Researcher: The target is a DUF4369 domain-containing protein from Myxococcia: MRRVWLVWWAWVALASGGAACGEGGEPLAEYFTVSGTLTSISHDASGRNAYLRLVSGTPETTMSESGTRFAGARAEFLMRLVPAGSYTLHAFVDMDGNASSADPVASSGDLVSPGRSLSVYSNVRADIADDAWSLMP

The starting design is a 75-residue minibinder: QSPADQFILKQRVRDLYLERYGGDREGALERKQAIREFSKTPEFDRAADYYRDQGYSDEELAEALLEVSLAALAQ

Here is the predicted structure of the unmutated complex.
């Protein structure tokens, strides 16, 4: 029962775009997946938490976010049900473990990626390569 | 629970909300933002700890926390 439920749950989640795009009879919004791999070889991020945000608008509003953890030089992230739109992707690696789980923000000594424009109108991958990170002063 | 695991749980609650109510896009996105703000509160964390201590699975935990969040926003 539980194993069948887990497979059904995963299938329903993957099919959410079809069902969740209902508009009381018609779709009102399109939602997509944003995923990718963070790579840090030049800085030892193994075991560190990383946090990602998609922001849009002025002033910036956080429209989606994700957390992950480095295993060796890599961390995988996934953002489900991202509304169709144009965003800036921000990411940081919490190098000293001081980020608040309530609202994690980068601090001195963290790795920070440059803001990256991202158009989300289908499922998108947004990898952050080793050379994208800068140490936050 | 690591801070990243707590953060992922909060994201899962919002995902569950959109899975159920995302069809009414404009209202759903606005309420999702309110749920995000509630997820920053000690009340959310205390509820999460309570259900975790009761042995809730990850799926049951996200479900229960969605209900807590909706009840809190109704006040």
């Amino acid at each position: 029962m539980r194993r069948v439920w887990l497979v059904w749950w995963a299938w329903v989640a993957l099919a959410s775009g079809g069902a969740a795009c209902g508009e009381g009879g018609e779709p009102l919004a399109e939602y997509f997946t944003v995923s990718g791999t963070l790579t840090s070889i030049s800085h030892d991020a193994s075991g560190r938490n990383a946090y990602l945000r998609l922001v849009s608008g002025t002033p910036e509003t956080t429209m989606s976010e994700s957390g992950t953890r480095f295993a060796g030089a890599r961390a995988e992230f996934l953002m489900r049900l991202v509304p169709a739109g144009s965003y800036t992707l921000h990411a940081f690696v919490d190098m000293d473990g001081n980020a608040s789980s309530a609202d994690p923000v980068a601090s001195s000594g963290d790795l920070v990626s440059p803001g990256r424009s991202l158009s989300v109108y289908s499922n998108v991958r947004a990898d952050i390569a080793d050379d994208a990170w800068s140490l936050m002063p | 629970q690591s801070p990243a695991d707590q953060f992922i749980l909060k994201q899962r609650v919002r995902d569950l909300y959109l899975e159920r109510y995302g069809g009414d896009r404009e209202g759903a996105l606005e309420r999702k933002q309110a749920i995000r703000e509630f997820s920053k509160t000690p009340e959310f964390d205390r509820a999460a700890d309570y259900y975790r201590d009761q042995g809730y699975s990850d799926e049951e935990l996200a479900e229960a926390l969605l209900e807590v969040s909706l009840a809190a926003l109704a006040q």

Where do they meet?

Modeller: Binder helices 1 and 2 lie across the target's strands and loops. There the target offers aromatic and nonpolar surfaces at Tyr31, Tyr51, Leu81, Pro83 and Pro104, charges at Glu65, Arg80 and Asp103, and exposed backbone. All structures and outcomes here come from computation, not from experiment.

Researcher: What happens with F7S, R14N and E59V?

Modeller: In binder helix 1, Phe7 rests against target Tyr51, Glu65, Ser66 and Pro104, and Arg14 forms a salt bridge with target Glu65. Binder Glu59, in helix 4, has no steady contact. The result is a large predicted loss, with no reliable bound pose. Removing both the ring and the charge pair probably explains it, though their shares cannot be separated.

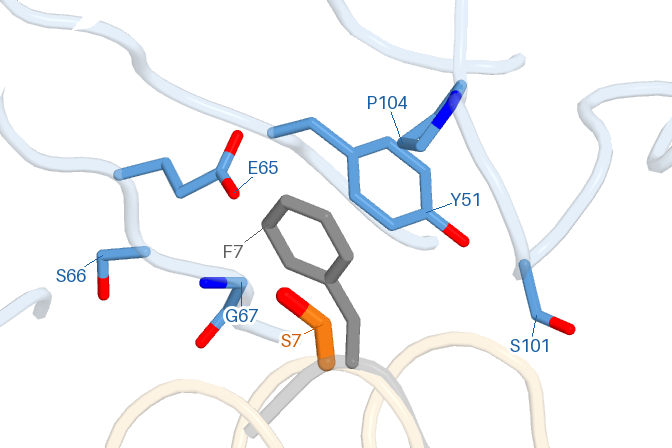
F7S is placed on the baseline's pose, with the old side chain gray, the new one orange, and target residues including Tyr51, Glu65 and Pro104 blue. Each close-up shows one of several predicted models, with close polar atoms joined by dashes; the description keeps to bonds found in a majority of the models.

Researcher: How about D15N with L18M?

Modeller: Further along helix 1, Asp15 pairs with target Arg80 and touches Leu81, while binder Leu18 sits against target Tyr31 and Leu81. Predicted affinity is lower. The pose shifts, and methionine keeps leucine's partners, but neutral asparagine only grazes aspartate's. The missing salt bridge is the likelier cause.

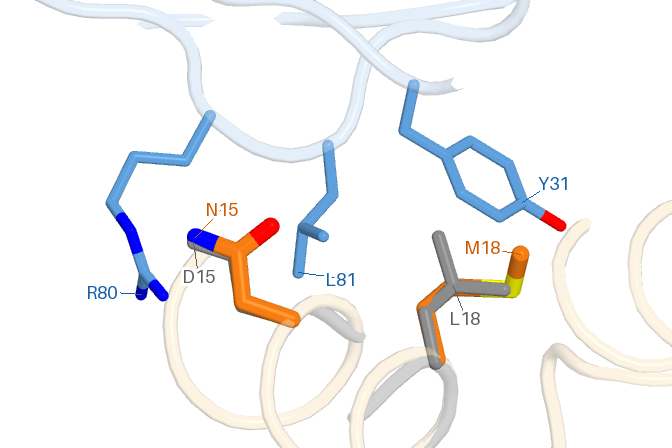
D15N and L18M are shown with target Tyr31, Arg80 and Leu81.

Researcher: And R36Q alone?

Modeller: Arg36, in binder helix 2, bridges to target Glu65 and Asp103 and touches Thr62, although it lies near the target's positive Arg53. This edit brings a predicted loss. Glutamine hydrogen-bonds to the target's Thr62 backbone in a shifted pose, but the salt bridges are gone. Their attraction apparently outweighs the nearby repulsion.

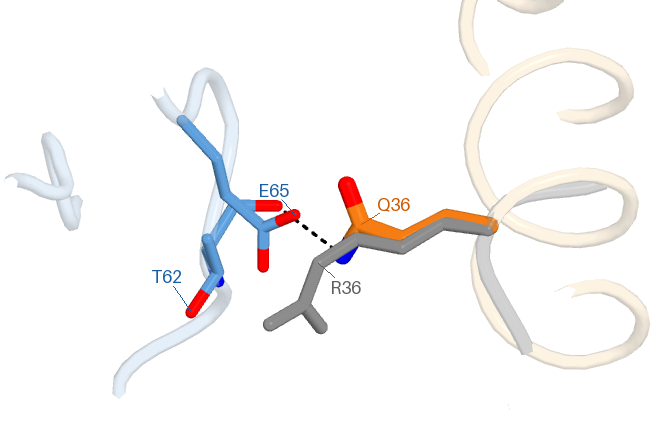
R36Q appears beside target Thr62 and Glu65.

Researcher: What do L29A and S57M do?

Modeller: Leu29 in binder helix 2 leans on target Pro83, and Ser57, in a binder loop, has no regular partner. Predicted affinity is much lower, and no dependable pose emerges. Alanine is probably too short to cover the proline ring, although the loop edit may contribute.

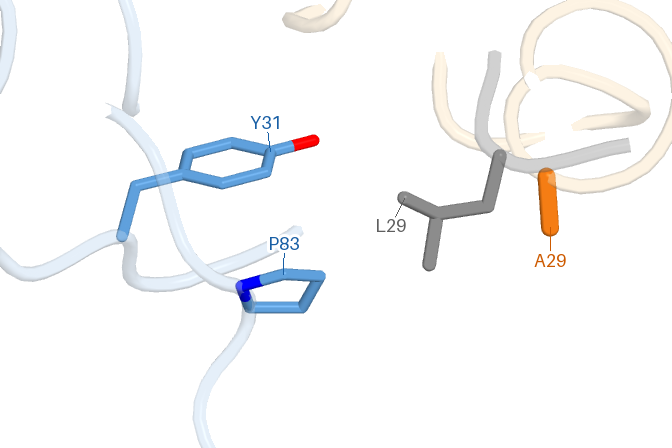
L29A is placed on the baseline's pose near target Tyr31 and Pro83.

Researcher: What about D15W, L18S and E59T?

Modeller: These replace the binder aspartate paired with target Arg80, the leucine against target Tyr31 and Leu81, and a glutamate without a stable contact. The predicted loss is large, leaving the binder's placement uncertain. Bulky tryptophan cannot supply the charge, and serine offers little nonpolar surface, so either could be responsible.

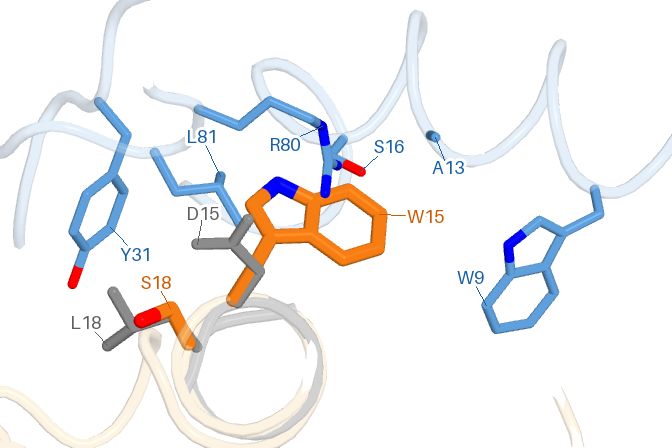
D15W and L18S are placed on the baseline's pose, with target residues including Tyr31, Arg80 and Leu81.

Researcher: And E19I, G22I and K40M?

Modeller: In binder helix 1, Glu19 pairs with target Arg80 and touches Leu81, and the binder's Gly22 backbone hydrogen-bonds to target Tyr31. Binder Lys40, in helix 2, touches target Ala102. Predicted affinity falls sharply, without a trustworthy pose. Losing the acid may matter, as may crowding from a branched side chain where glycine has none.

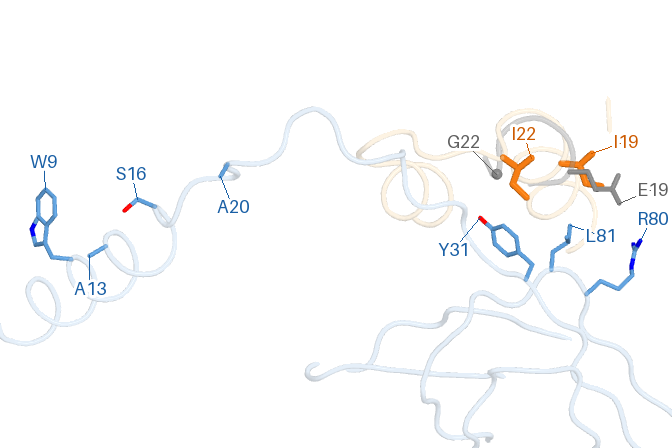
E19I and G22I are shown with target residues including Tyr31, Arg80 and Leu81.

Researcher: How does the design with Q6F, R25E and L29W fare?

Modeller: Binder Gln6, in helix 1, hydrogen-bonds to target Ser101. Arg25, in a binder loop, lies against target Leu28 and Ala29, and binder Leu29 covers target Pro83. There is a large predicted loss. Tryptophan reaches target Tyr31 and Met63 as well as Pro83, but the other new side chains make little or no contact. The pose shifts, and hydrogen bonds to target Ser101, Tyr31 and the Glu65 backbone disappear. The added packing seems unable to compensate.

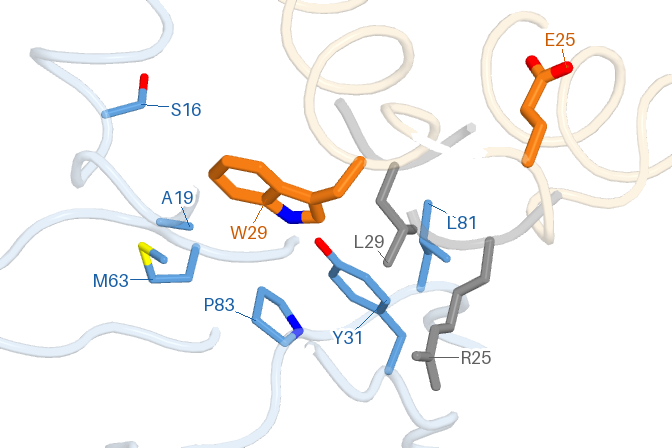
L29W and R25E appear with target residues including Tyr31, Met63 and Pro83.

Researcher: What comes of F7Y with Q33N?

Modeller: Binder Phe7 occupies the patch around target Tyr51 and Pro104, and Gln33 in binder helix 2 hydrogen-bonds to the target's Thr62 backbone. Predicted affinity is lower. In a shifted pose, tyrosine retains the ring's packing and adds a hydrogen bond to target Glu65, while asparagine scarcely reaches target Thr61 and Thr62. The shorter amide may be the problem, but a cost from burying tyrosine's hydroxyl is also possible.

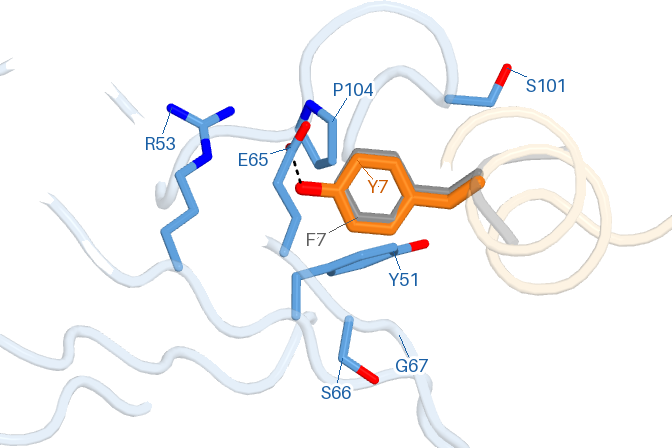
F7Y is shown among target residues including Tyr51, Glu65 and Pro104.

Researcher: What about D5E and I8Q?

Modeller: Both are in binder helix 1, where Asp5 has no steady partner and Ile8 touches target Gly67. This is a predicted gain, and the design becomes the baseline. Glutamine hydrogen-bonds to that glycine's backbone, and a shift brings binder Phe7 against it too. The new glutamate stays unengaged. An amide plausibly suits exposed backbone better than a hydrocarbon does, though neither edit is tested alone.

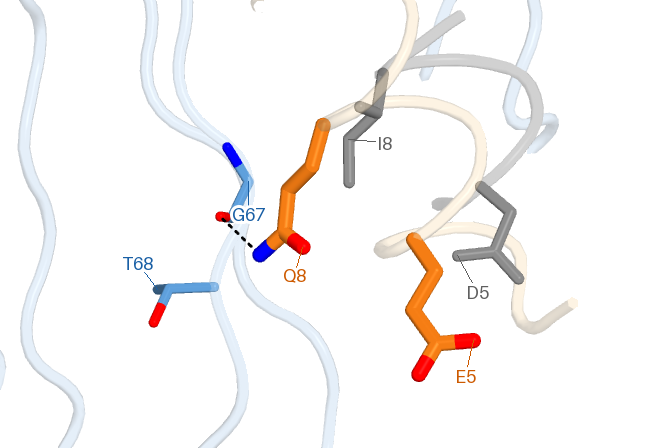
I8Q and D5E appear with target Gly67 and Thr68.

Researcher: From that baseline, what do E19D, R25K and E60D do?

Modeller: Binder Glu19 meets target Arg80 and Leu81, while binder Arg25 now touches target Ala29 and hydrogen-bonds to the Ala84 backbone. Glu60 in binder helix 4 has no consistent contact. Predicted affinity comes out lower. The pose moves, with binder Asp19 keeping the salt bridge but losing the packing, and lysine merely brushing target Glu26 and Pro27. Every charge is preserved, so reach and shape probably matter.

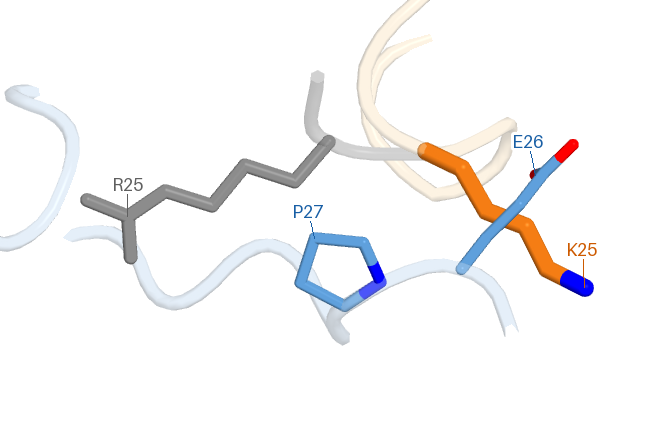
R25K is shown near target Glu26 and Pro27.

Researcher: And D15E, R25Q and E67A?

Modeller: Binder Asp15 meets target Arg80 and Leu81, binder Arg25 meets target Ala29 and Ala84, and Glu67 in binder helix 4 lacks a steady partner. Predicted affinity is higher, so all three edits join the baseline.

The longer glutamate keeps the salt bridge to target Arg80, lies against it and hydrogen-bonds to its backbone. Glutamine settles on target Tyr31, and alanine lightly brushes target Val12 and Ser16. As the pose shifts, binder helix 3 residues Ala47, Tyr50 and Tyr51 engage a target helix at Trp9 and Ala10. Better reach at position 15 may help, as may removing a charge beside that nonpolar helix, but the credit stays with the group.

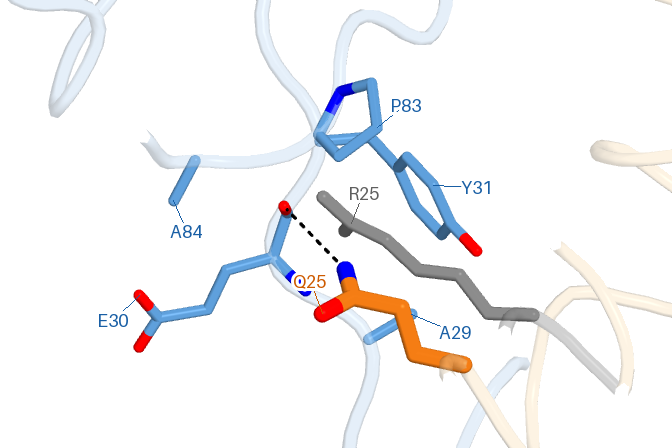
R25Q appears with target residues including Ala29, Tyr31 and Ala84.

Researcher: What happens with R20I, L29D and K40H?

Modeller: Binder Arg20, in helix 1, only skims target Ala19, Ala20 and Cys21. Binder Leu29 covers target Pro83, and binder Lys40 now forms a salt bridge with target Asp103. A large predicted loss follows, with no reliable pose. Aspartate puts charge against a nonpolar ring, and mostly neutral histidine is a poor partner for an acid, so both are plausible causes.

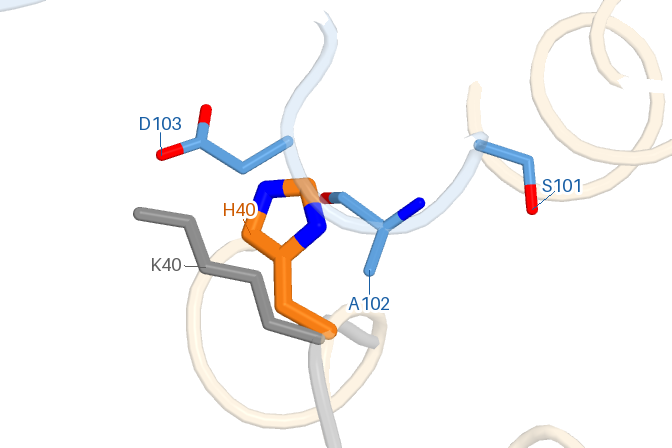
K40H is placed on the baseline's pose beside target Ser101, Ala102 and Asp103.

Researcher: How about A4L alone?

Modeller: Ala4, early in binder helix 1, touches target Asn49, and its backbone hydrogen-bonds to target Tyr51. The edit gives a predicted gain and enters the baseline. Leucine still meets target Asn49 and extends to Gly67, Thr68 and Arg69. Binder Gln8 and Gln11 give up some contacts, but covering more strand surface appears to outweigh that.

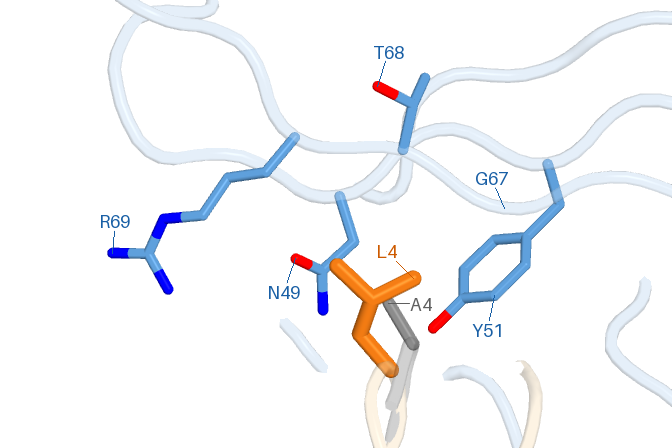
A4L is shown with target Asn49, Tyr51, Gly67, Thr68 and Arg69.

Researcher: What do E15K and L29T do?

Modeller: Binder Glu15 pairs with target Arg80, and binder Leu29 still rests on target Pro83. Predicted affinity is far lower, and the bound arrangement is uncertain. Lysine presumably turns attraction into repulsion, while the smaller, more polar threonine would cover the proline less well.

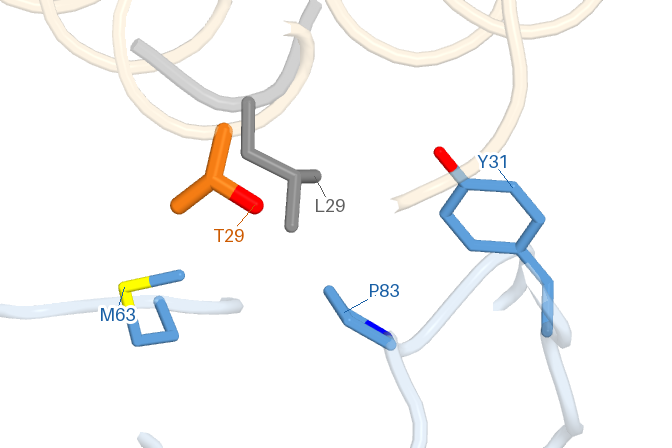
L29T is placed on the baseline's pose near target Tyr31, Met63 and Pro83.

Researcher: And F7W with L29A?

Modeller: Binder Phe7 now contacts target Tyr51, Glu65, Ser66, Gly67, Ser101 and Pro104, with binder Leu29 on target Pro83. The design shows a large predicted loss. Despite its size, tryptophan keeps only target Tyr51, Glu65 and Pro104, and alanine loses the proline. Since L29A also occurs in an earlier large predicted loss, the tryptophan's own cost is unclear.

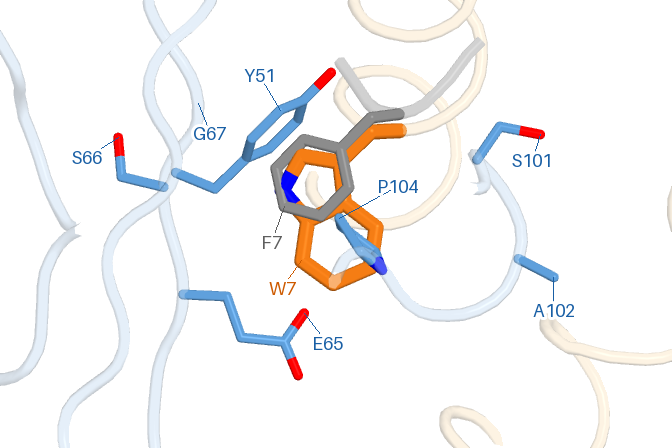
F7W appears among target residues including Tyr51, Glu65 and Pro104.

Researcher: What about E15K, G22D and L29M?

Modeller: These alter the binder's acid facing target Arg80, its glycine bonded to target Tyr31, and its leucine on target Pro83. Predicted affinity drops steeply. Methionine keeps the proline contact in a shifted pose, but lysine puts positive charge beside the arginine, and aspartate only grazes target Leu28. Target Tyr31 loses both that hydrogen bond and its contact with binder Leu18. Repulsion and disruption around this tyrosine are the likely reasons.

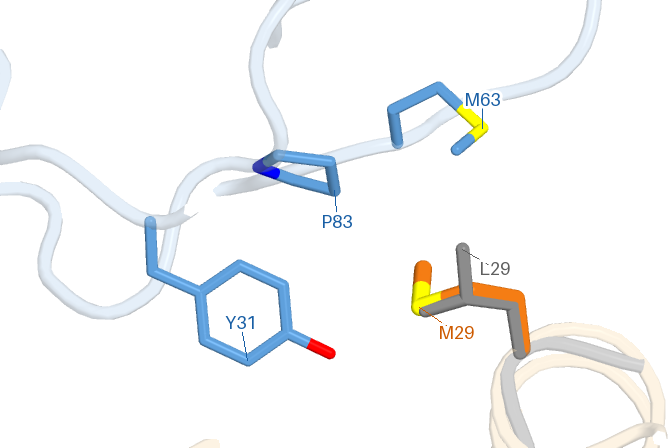
L29M is shown with target Tyr31, Met63 and Pro83.

Researcher: Which design is best overall?

Modeller: The baseline carrying A4L, D5E, I8Q, D15E, R25Q and E67A has a confidently modelled interface and much higher predicted affinity than the start. Its sequence is: QSPLEQFQLKQRVRELYLERYGGDQEGALERKQAIREFSKTPEFDRAADYYRDQGYSDEELAEALLAVSLAALAQ

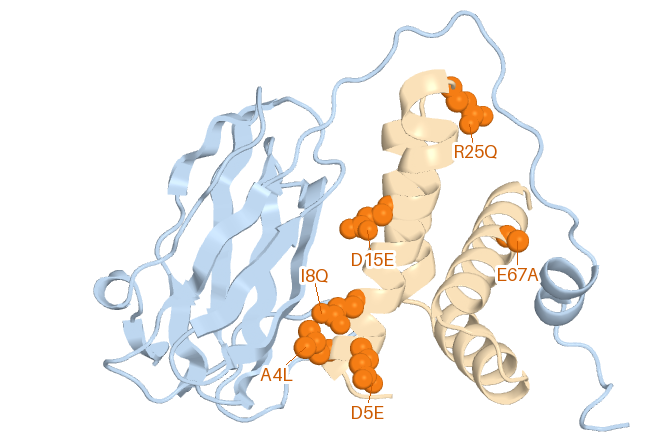
The whole final complex shows the target in pale blue and the binder in pale orange, with side chains that differ from the start as orange spheres.

Researcher: So what does this target want from a binder?

Modeller: The predictions favor fitted nonpolar side chains along binder helices 1 and 2: leucine at 4 across the target's strands, phenylalanine at 7 by target Tyr51 and Pro104, leucine at 18 on target Tyr31 and Leu81, and leucine at 29 on target Pro83. Binder helices 3 and 4 add packing around target Trp9 and Val12.

They also favor complementary charges with enough reach: glutamates at binder positions 15 and 19 for target Arg80, and arginines at 14 and 36 plus lysine at 40 for the target's Glu65 and Asp103 region. Binder glutamines at 8, 11 and 33 suit exposed target backbone, and glycine at 22 keeps the backbone bond to target Tyr31.

The predictions disfavor neutralizing or reversing those charges, shortening side chains that already reach a partner, with R25Q an exception, and adding bulk at 22. Every design replacing binder Leu29 shows a large predicted loss, though always alongside other edits. Only leucine at 4 and arginine at 36 are supported by single edits, so the other preferences are less certain.